Changing a nanobody against a yeast trafficking protein particle complex subunit

The target was a trafficking protein particle complex subunit from Saccharomycetales, or possibly one domain of it: MGVKSIYILNKAGGLIFQRDFGDSLSKLDSNDYLVIAGTLHSVHAITTRISPVAGSSGLTVMETPSFSLHIFQSQTGIKFMILTDRQQYGIDSIASRIHHLYSDYVMKNPFYTLEMPIRCEKFDRYLGAYISTVA

The starting binder was this nanobody (both chains are numbered sequentially): QVQLQESGGGLVQAGGSLRLSCAASGSVSPDDIMGWYRQAPGKQRELVAAILTELITMYANSVKGRFTISRDNAANTVYLQMNSLKPEDTAVYYCNVLRLLSPYDHIDYWGQGTQVTVSS

Folding the sequences together gives this model.
């Protein structure tokens, strides 16, 4: 069980952050990446119709035979996609923590330009540390 | 052109089950995404479930494990099995067909909606 990958997309659907987690036994295989690539357009189109987080959980889950993809959107239209094993427990807490880290170390960084690729070393490091505790 | 007709709504007690059906007429492709959305009074319409392929489904977190979407491509019909219904599931449920044209363009087809009311 565990978080396999995290994707963050800007308002226009452009990829601004991506990171794979886990050891060789838990990593995504090439078929998983083909499924992700083949459904990305559909997932993006559907997520543009989901209300922002305020007032609802905002979490939507896509189920495939081999993994789950958990999706939520910030008030600014930034989309977070958390790829996990099926039946991952505690996804609400994980999503909340990831959003908190993004808010604290990316959004509040005075040198970060919104919508651009995330190049915040603290974000990357603290995210990695957190994910290692939930594996 | 696609026309959608929902059926199966109604009044049910909490804990009960309903099965919604939506028959599509016209030019529907297996590549079209079929889904269910709902709107409660005073709220925005929200995604309930979508079926991208028979193996790939999406659910709002609030209904995962209780609702199941399925599709019969031969009949151009999408179903929503709703189990363990709660009063907060009360809403008008709309069938949708989403046709993707390009990364930046799509067509939606909507049904007229069917009322689901869950009493406590």
């Amino acid at each position: 069980m565990g978080v396999k990958s995290i994707y963050i997309l800007n308002k226009a659907g452009g990829l601004i952050f991506q990171r794979d987690f886990g050891d060789s036994l838990s990593k995504l295989d090439s078929n998983d990446y083909l499924v992700i690539a083949g459904t990305l357009h559909s997932v993006h189109a559907i997520t543009t119709r989901i209300s922002p987080v305020a007032g609802s959980s905002g979490l939507t889950v896509m189920e495939t035979p081999s993994f789950s993809l958990h999706i939520f959107q910030s008030q600014t239209g930034i989309k977070f996609m958390i790829l996990t094993d099926r039946q991952q427990y505690g996804i609400d807490s994980i999503a909340s923590r990831i959003h908190h880290l993004y808010s604290d170390y990316v959004m509040k960084n005075p040198f970060y330009t919104l919508e651009m690729p995330i190049r915040c070393e603290k974000f990357d490091r603290y995210l990695g540390a957190y994910i290692s505790t939930v594996a | 052109q696609v026309q959608l007709q929902e059926s199966g709504g109604g009044l049910v007690q909490a804990g009960g089950s309903l099965r919604l059906s939506c028959a599509a007429s016209g030019s529907v492709s297996p590549d079209d995404i079929m889904g269910w959305y709902r709107q409660a009074p005073g709220k925005q319409r929200e995604l309930v479930a979508a079926i991208l392929t028979e193996l790939i489904t999406m659910y709002a977190n609030s209904v995962k494990g209780r609702f199941t979407i399925s599709r019969d491509n031969a009949a151009n019909t999408v179903y929503l099995q709703m189990n363990s219904l709660k009063p907060e599931d009360t809403a008008v449920y709309y069938c949708n067909v989403l046709r993707l044209l390009s990364p930046y363009d799509h067509i939606d087809y909507w049904g007229q909606g069917t009322q689901v009311t869950v009493s406590s």

All structures and binding effects here came from computation, and none was measured.

Predicted affinity following p.Leu52Lys, p.Ile56Pro and p.Leu98Tyr turned out far lower, with no reliable binding pose. In the parent, CDR2 residue Leu52 had rested on the target's helical Thr39 and Ser42, Ile56 on its Met62 and Thr64, and CDR3 residue Leu98 on its Arg49. A buried charge, a constrained backbone or a bulky ring could each have been responsible.

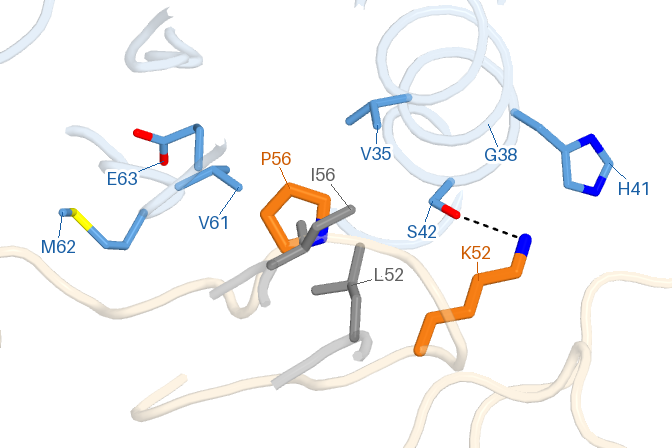
The p.Ile56Pro and p.Leu52Lys changes near target Ser42 and Met62, with old side chains gray, new ones orange and target residues blue. Each close-up shows one of several predicted models, with close polar atoms joined by dashes; the text goes by what most predictions agree on, which may be fewer bonds.

For the p.Ser102Ile mutant, computed affinity held about steady. The backbone of Ser102 in CDR3 had hydrogen-bonded to target His41, whereas isoleucine made no lasting contact. That bond apparently contributed little, and the parent was kept.

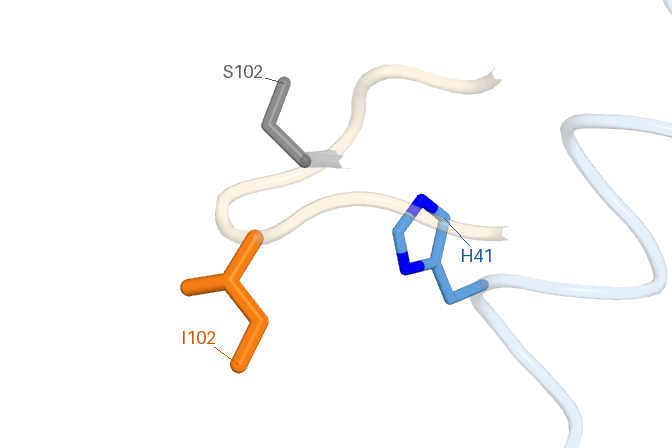
The p.Ser102Ile change beside target His41.

Per the model, p.Ser102Met, p.Pro103Leu and p.Asp108Arg together lowered affinity sharply, leaving no dependable pose. Ser102 and Pro103 had sat by target His41, the proline only grazing it, while Asp108 had formed a salt bridge with target Arg49. Facing one arginine with another was a plausible cause, though the other CDR3 changes may have contributed.

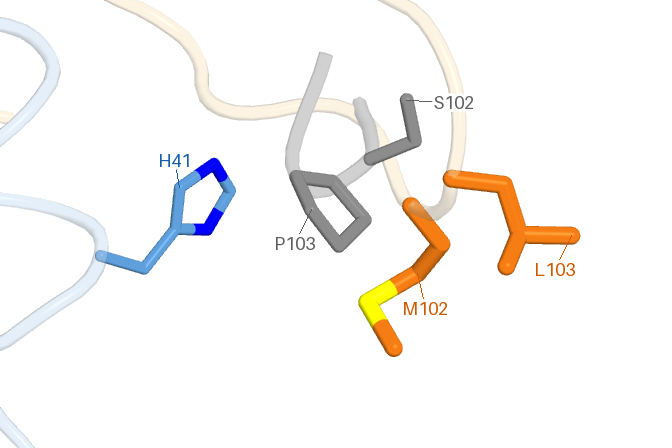
The p.Pro103Leu and p.Ser102Met changes near target His41, with the mutant laid onto the parent's pose.

The binder bearing p.Tyr59Phe outperformed the parent in the prediction and took its place. Before and after, this CDR2 residue made a backbone-to-backbone hydrogen bond with Val61 in a target strand. Only the ring's hydroxyl was removed, and the unchanged contact did not explain the gain.

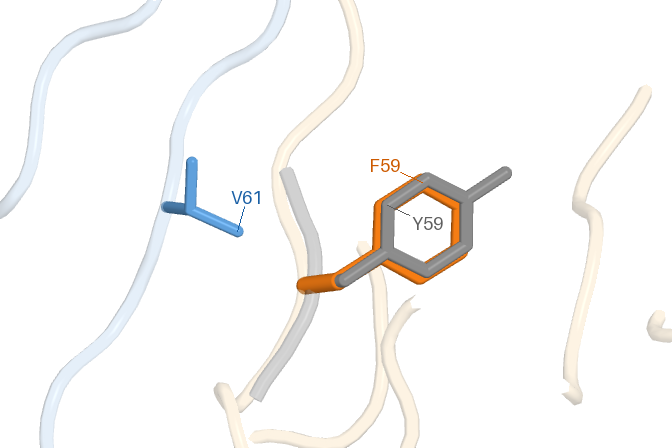
The p.Tyr59Phe change beside target Val61.

After p.Ile56Asp and p.Leu98Pro, expected affinity was much lower, and the binder could not be placed with confidence. Ile56 had nestled among target Thr39, Met62 and Thr64, a poor setting for a carboxylate, and proline could have distorted CDR3 where Leu98 met target Arg49. As with the earlier proline and tyrosine, the two positions changed together, so their effects could not be separated.

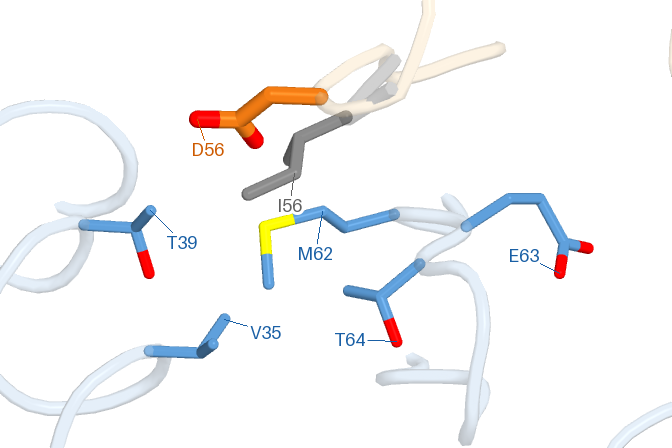
The p.Ile56Asp change near target Thr39, Met62 and Thr64, with the mutant laid onto the parent's pose.

Modelled affinity following p.Leu55Glu turned out essentially unchanged, and the parent stayed. Both side chains lay against Pro65 in a target loop. Glutamate's methylene groups could presumably stand in for leucine at this CDR2 position.

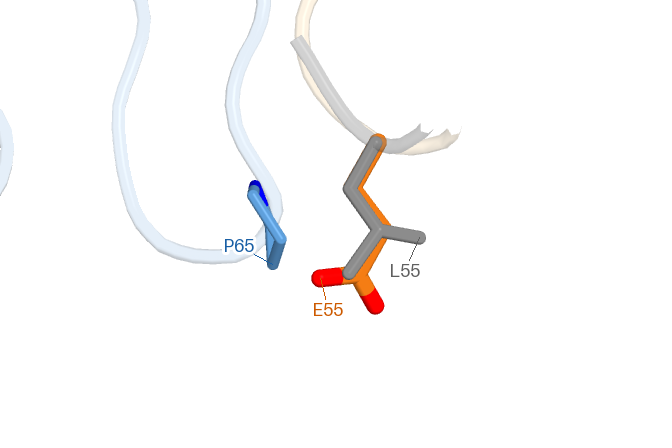
The p.Leu55Glu change beside target Pro65.

For the mutant with p.Pro103Leu and p.Asp108Asn, predicted affinity declined steeply, and no trustworthy pose emerged. Asparagine resembles aspartate in shape but cannot form the salt bridge with target Arg49, which suggested that the charge mattered. However, both mutants at position 108 also replaced Pro103, which had only brushed target His41 but may have held CDR3 in shape.

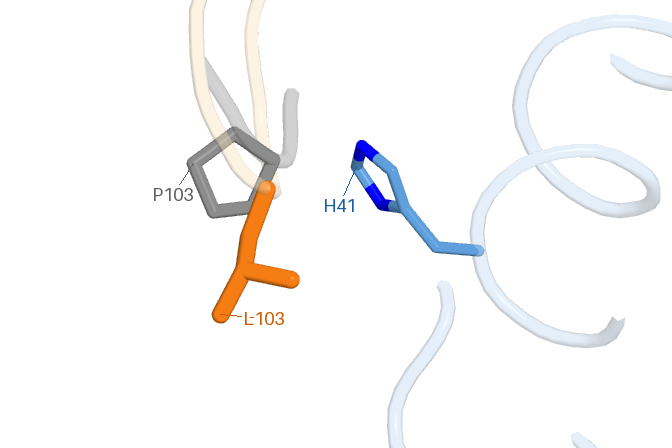
The p.Pro103Leu change beside target His41.

Per the model, p.Thr57Ser, p.Ser102Lys and p.His106Tyr together probably boosted affinity, and this mutant became the parent. Ser57 retained the backbone pairing with target Glu63, and Lys102 retained the backbone bond to target His41. His106 had made no consistent contact, whereas Tyr106 lay against target Arg49. The binder's Leu47 also gained contact with target Thr60, and its Met58 with target Val43. An aromatic ring suits an arginine neighbour, but no mutant tested the tyrosine alone.

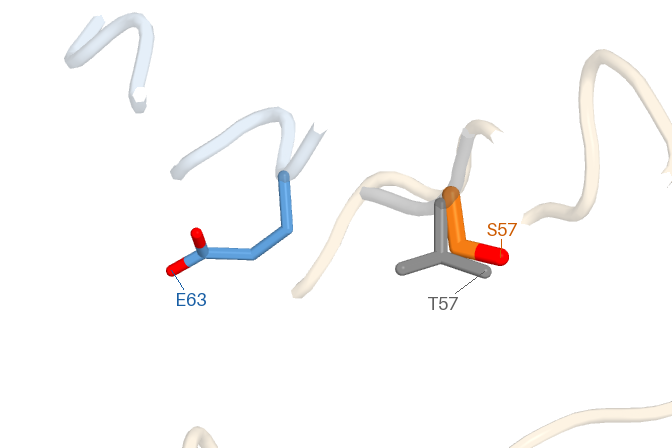
The p.Thr57Ser change beside target Glu63.

The binder bearing p.Ile33Val and p.Asn96Tyr was predicted to underperform the parent. Ile33 in CDR1 had pressed against target Ser42 and Ile46, which the shorter valine scarcely reached. Asn96 in CDR3 had hydrogen-bonded to target Arg49, which tyrosine only skimmed. Elsewhere, binder Tyr37 gained a bond to the backbone of target Ile46, and binder Tyr104 traded a bond to the backbone of target Ala12 for packing on His41. Leu47 lost target Thr60. Either change might have loosened the fit along the helix.

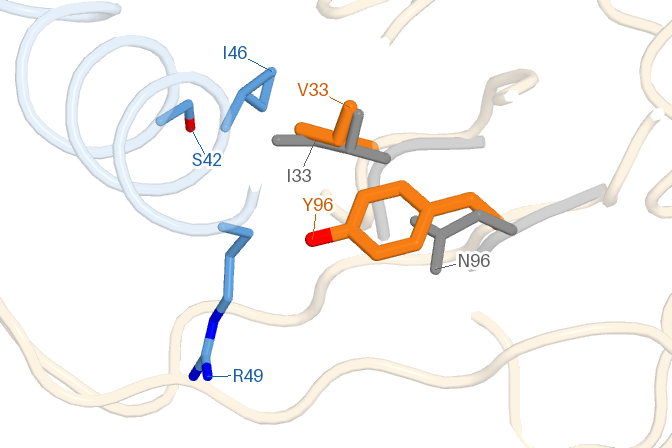
The p.Ile33Val and p.Asn96Tyr changes near target Ser42, Ile46 and Arg49.

After p.Asp31Lys and p.Leu55Glu, computed affinity was higher, and both were carried forward. Position 31 in CDR1 had no stable target contact either way, and Glu55 lay on target Pro65 as leucine had. Binder Gln44 gained a hydrogen bond to target Ser51 and Tyr104 settled against target His41, while Ile33, Leu47 and Met58 each lost some packing. Since p.Leu55Glu alone had been neutral in an earlier parent, the lysine or the combination may have helped indirectly.

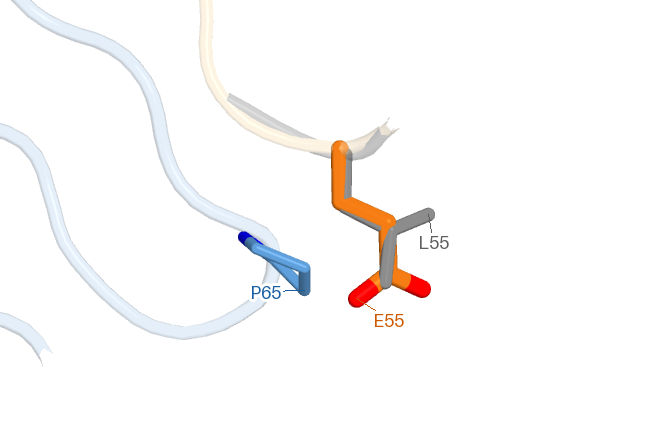
The p.Leu55Glu change next to target Pro65.

Predicted affinity following p.Leu52Phe turned out far lower. Leu52 had fitted against Thr39, Ser42 and Ile46 on the target helix. Phenylalanine kept the latter two, but lost Thr39 and touched target Met62 instead. Being hydrophobic was evidently not enough, perhaps because the ring was too large for the space between helix and strand.

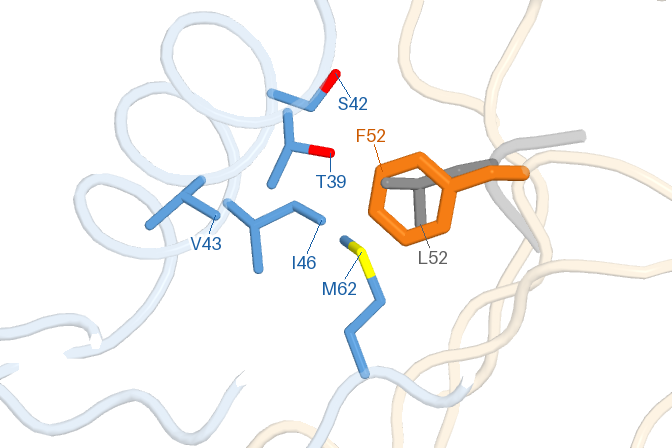
The p.Leu52Phe change among target Thr39, Ser42, Ile46 and Met62.

For the p.Thr53Ser mutant, expected affinity held roughly steady, and the change was not kept. Neither residue at this CDR2 position touched the target consistently, so the missing methyl group probably had little to affect.

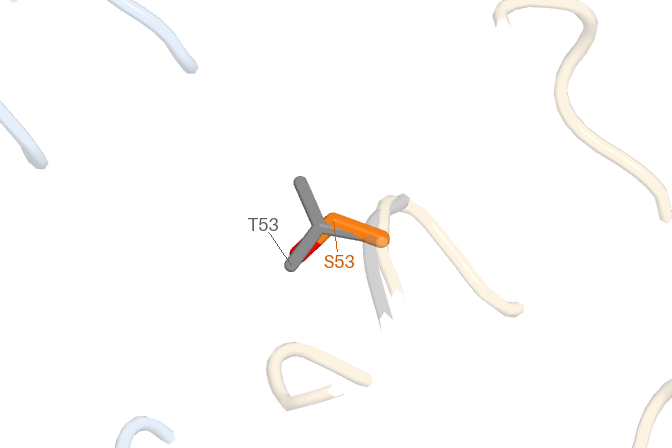
The p.Thr53Ser change, with no target residue close enough to be drawn.

Per the model, p.Tyr104Asp probably lowered affinity. Tyr104 in CDR3 had reached between the target's Ala12 and Gly13 loop and its helical His41 and His44, hydrogen-bonding to the Gly13 backbone. Aspartate held none of these contacts, likely being too short and too polar. Binder Tyr37 and Leu98 also lost packing, although Ile33 and Met58 regained some.

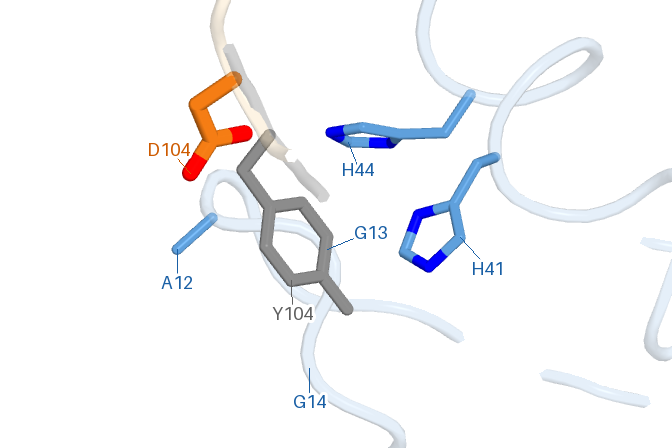
The p.Tyr104Asp change near target Ala12, Gly13, His41 and His44.

The binder bearing p.Leu52Asn fell far below the parent in the prediction and had no convincing pose. Asparagine is close to leucine in size, but would bring a polar amide to the spot leucine had filled against target Thr39, Ser42 and Ile46. Taken with the phenylalanine and lysine mutants, this suggested that the site needed both leucine's shape and its nonpolar surface.

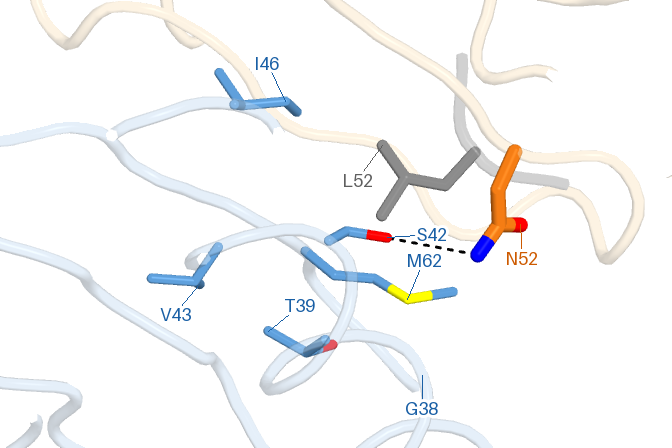
The p.Leu52Asn change among target Thr39, Ser42 and Ile46.

After p.Glu55Arg, modelled affinity was lower. Arginine still lay on target Pro65, while binder Tyr37 lost its packing on target Arg49 and Ile33 regained target Ile46. Leucine and glutamate had both been tolerated here, so arginine's length or positive charge may have been at fault, though the local contact did not show how.

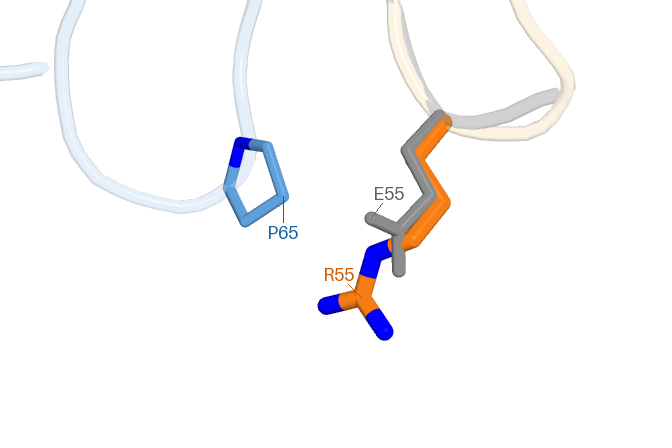
The p.Glu55Arg change beside target Pro65.

Computed affinity following p.Ile33Phe turned out much lower. The ring touched target Ser42 as isoleucine had, but binder Leu52 lost target Thr39 and Ser42, and Leu47 lost target Ile46. Met58 picked up target Thr60. The extra bulk seemed to push neighbouring side chains off the helix, and the earlier valine mutant was also consistent with isoleucine being the better fit.

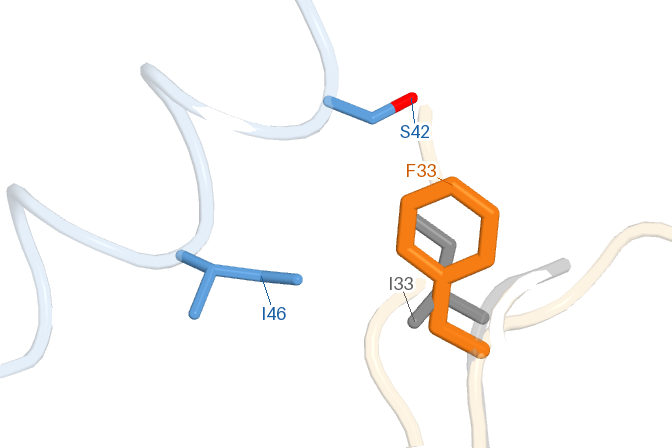
The p.Ile33Phe change near target Ser42 and Ile46.

The best design overall carried p.Asp31Lys, p.Leu55Glu, p.Thr57Ser, p.Tyr59Phe, p.Ser102Lys and p.His106Tyr. It had a confidently modelled interface and was predicted to bind far better than the starting nanobody: QVQLQESGGGLVQAGGSLRLSCAASGSVSPKDIMGWYRQAPGKQRELVAAILTEEISMFANSVKGRFTISRDNAANTVYLQMNSLKPEDTAVYYCNVLRLLKPYDYIDYWGQGTQVTVSS

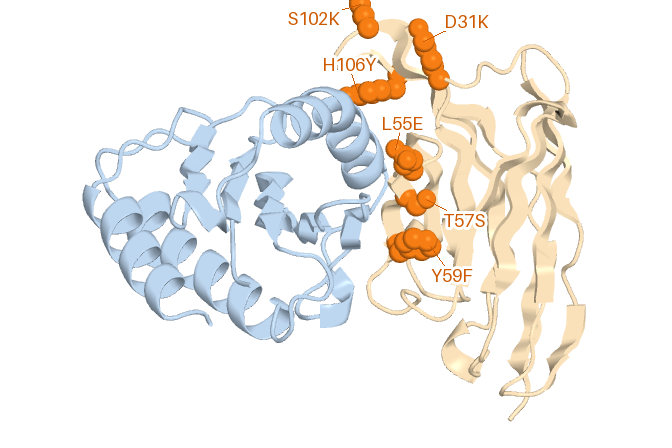
The whole final complex, with the target pale blue, the binder pale orange and side chains that differ from the start as orange spheres.

Against this target, the predictions favored medium-sized aliphatic side chains on the helix face formed by Thr39, Ser42 and Ile46, above all binder Leu52 and Ile33, with Leu47 and Met58 alongside. They also favored CDR2 and the adjoining framework running along the target's strand. There, binder Ser57, Phe59 and Asn61 paired through their backbones with target Glu63, Val61 and Leu59, while binder Ile56 covered target Met62 and Lys64 formed a salt bridge with target Glu63.

In CDR3, the predictions favored a long aromatic residue, Tyr104, between target Gly13 and His41. The best design also placed Tyr106 on target His44 and Ala45, and surrounded target Arg49 with Tyr37, Leu98 and the acidic Asp108. Binder positions 53 and 102 appeared more forgiving, and position 55 accepted leucine or glutamate.

The predictions argued against aromatic bulk at binder positions 33 and 52, a polar residue at 52, arginine at 55 and aspartate at 104. They also disfavored replacing Asn96, Ile56, Leu98, Pro103 or Asp108, although those positions were only ever changed in combination, so the case for each was less certain.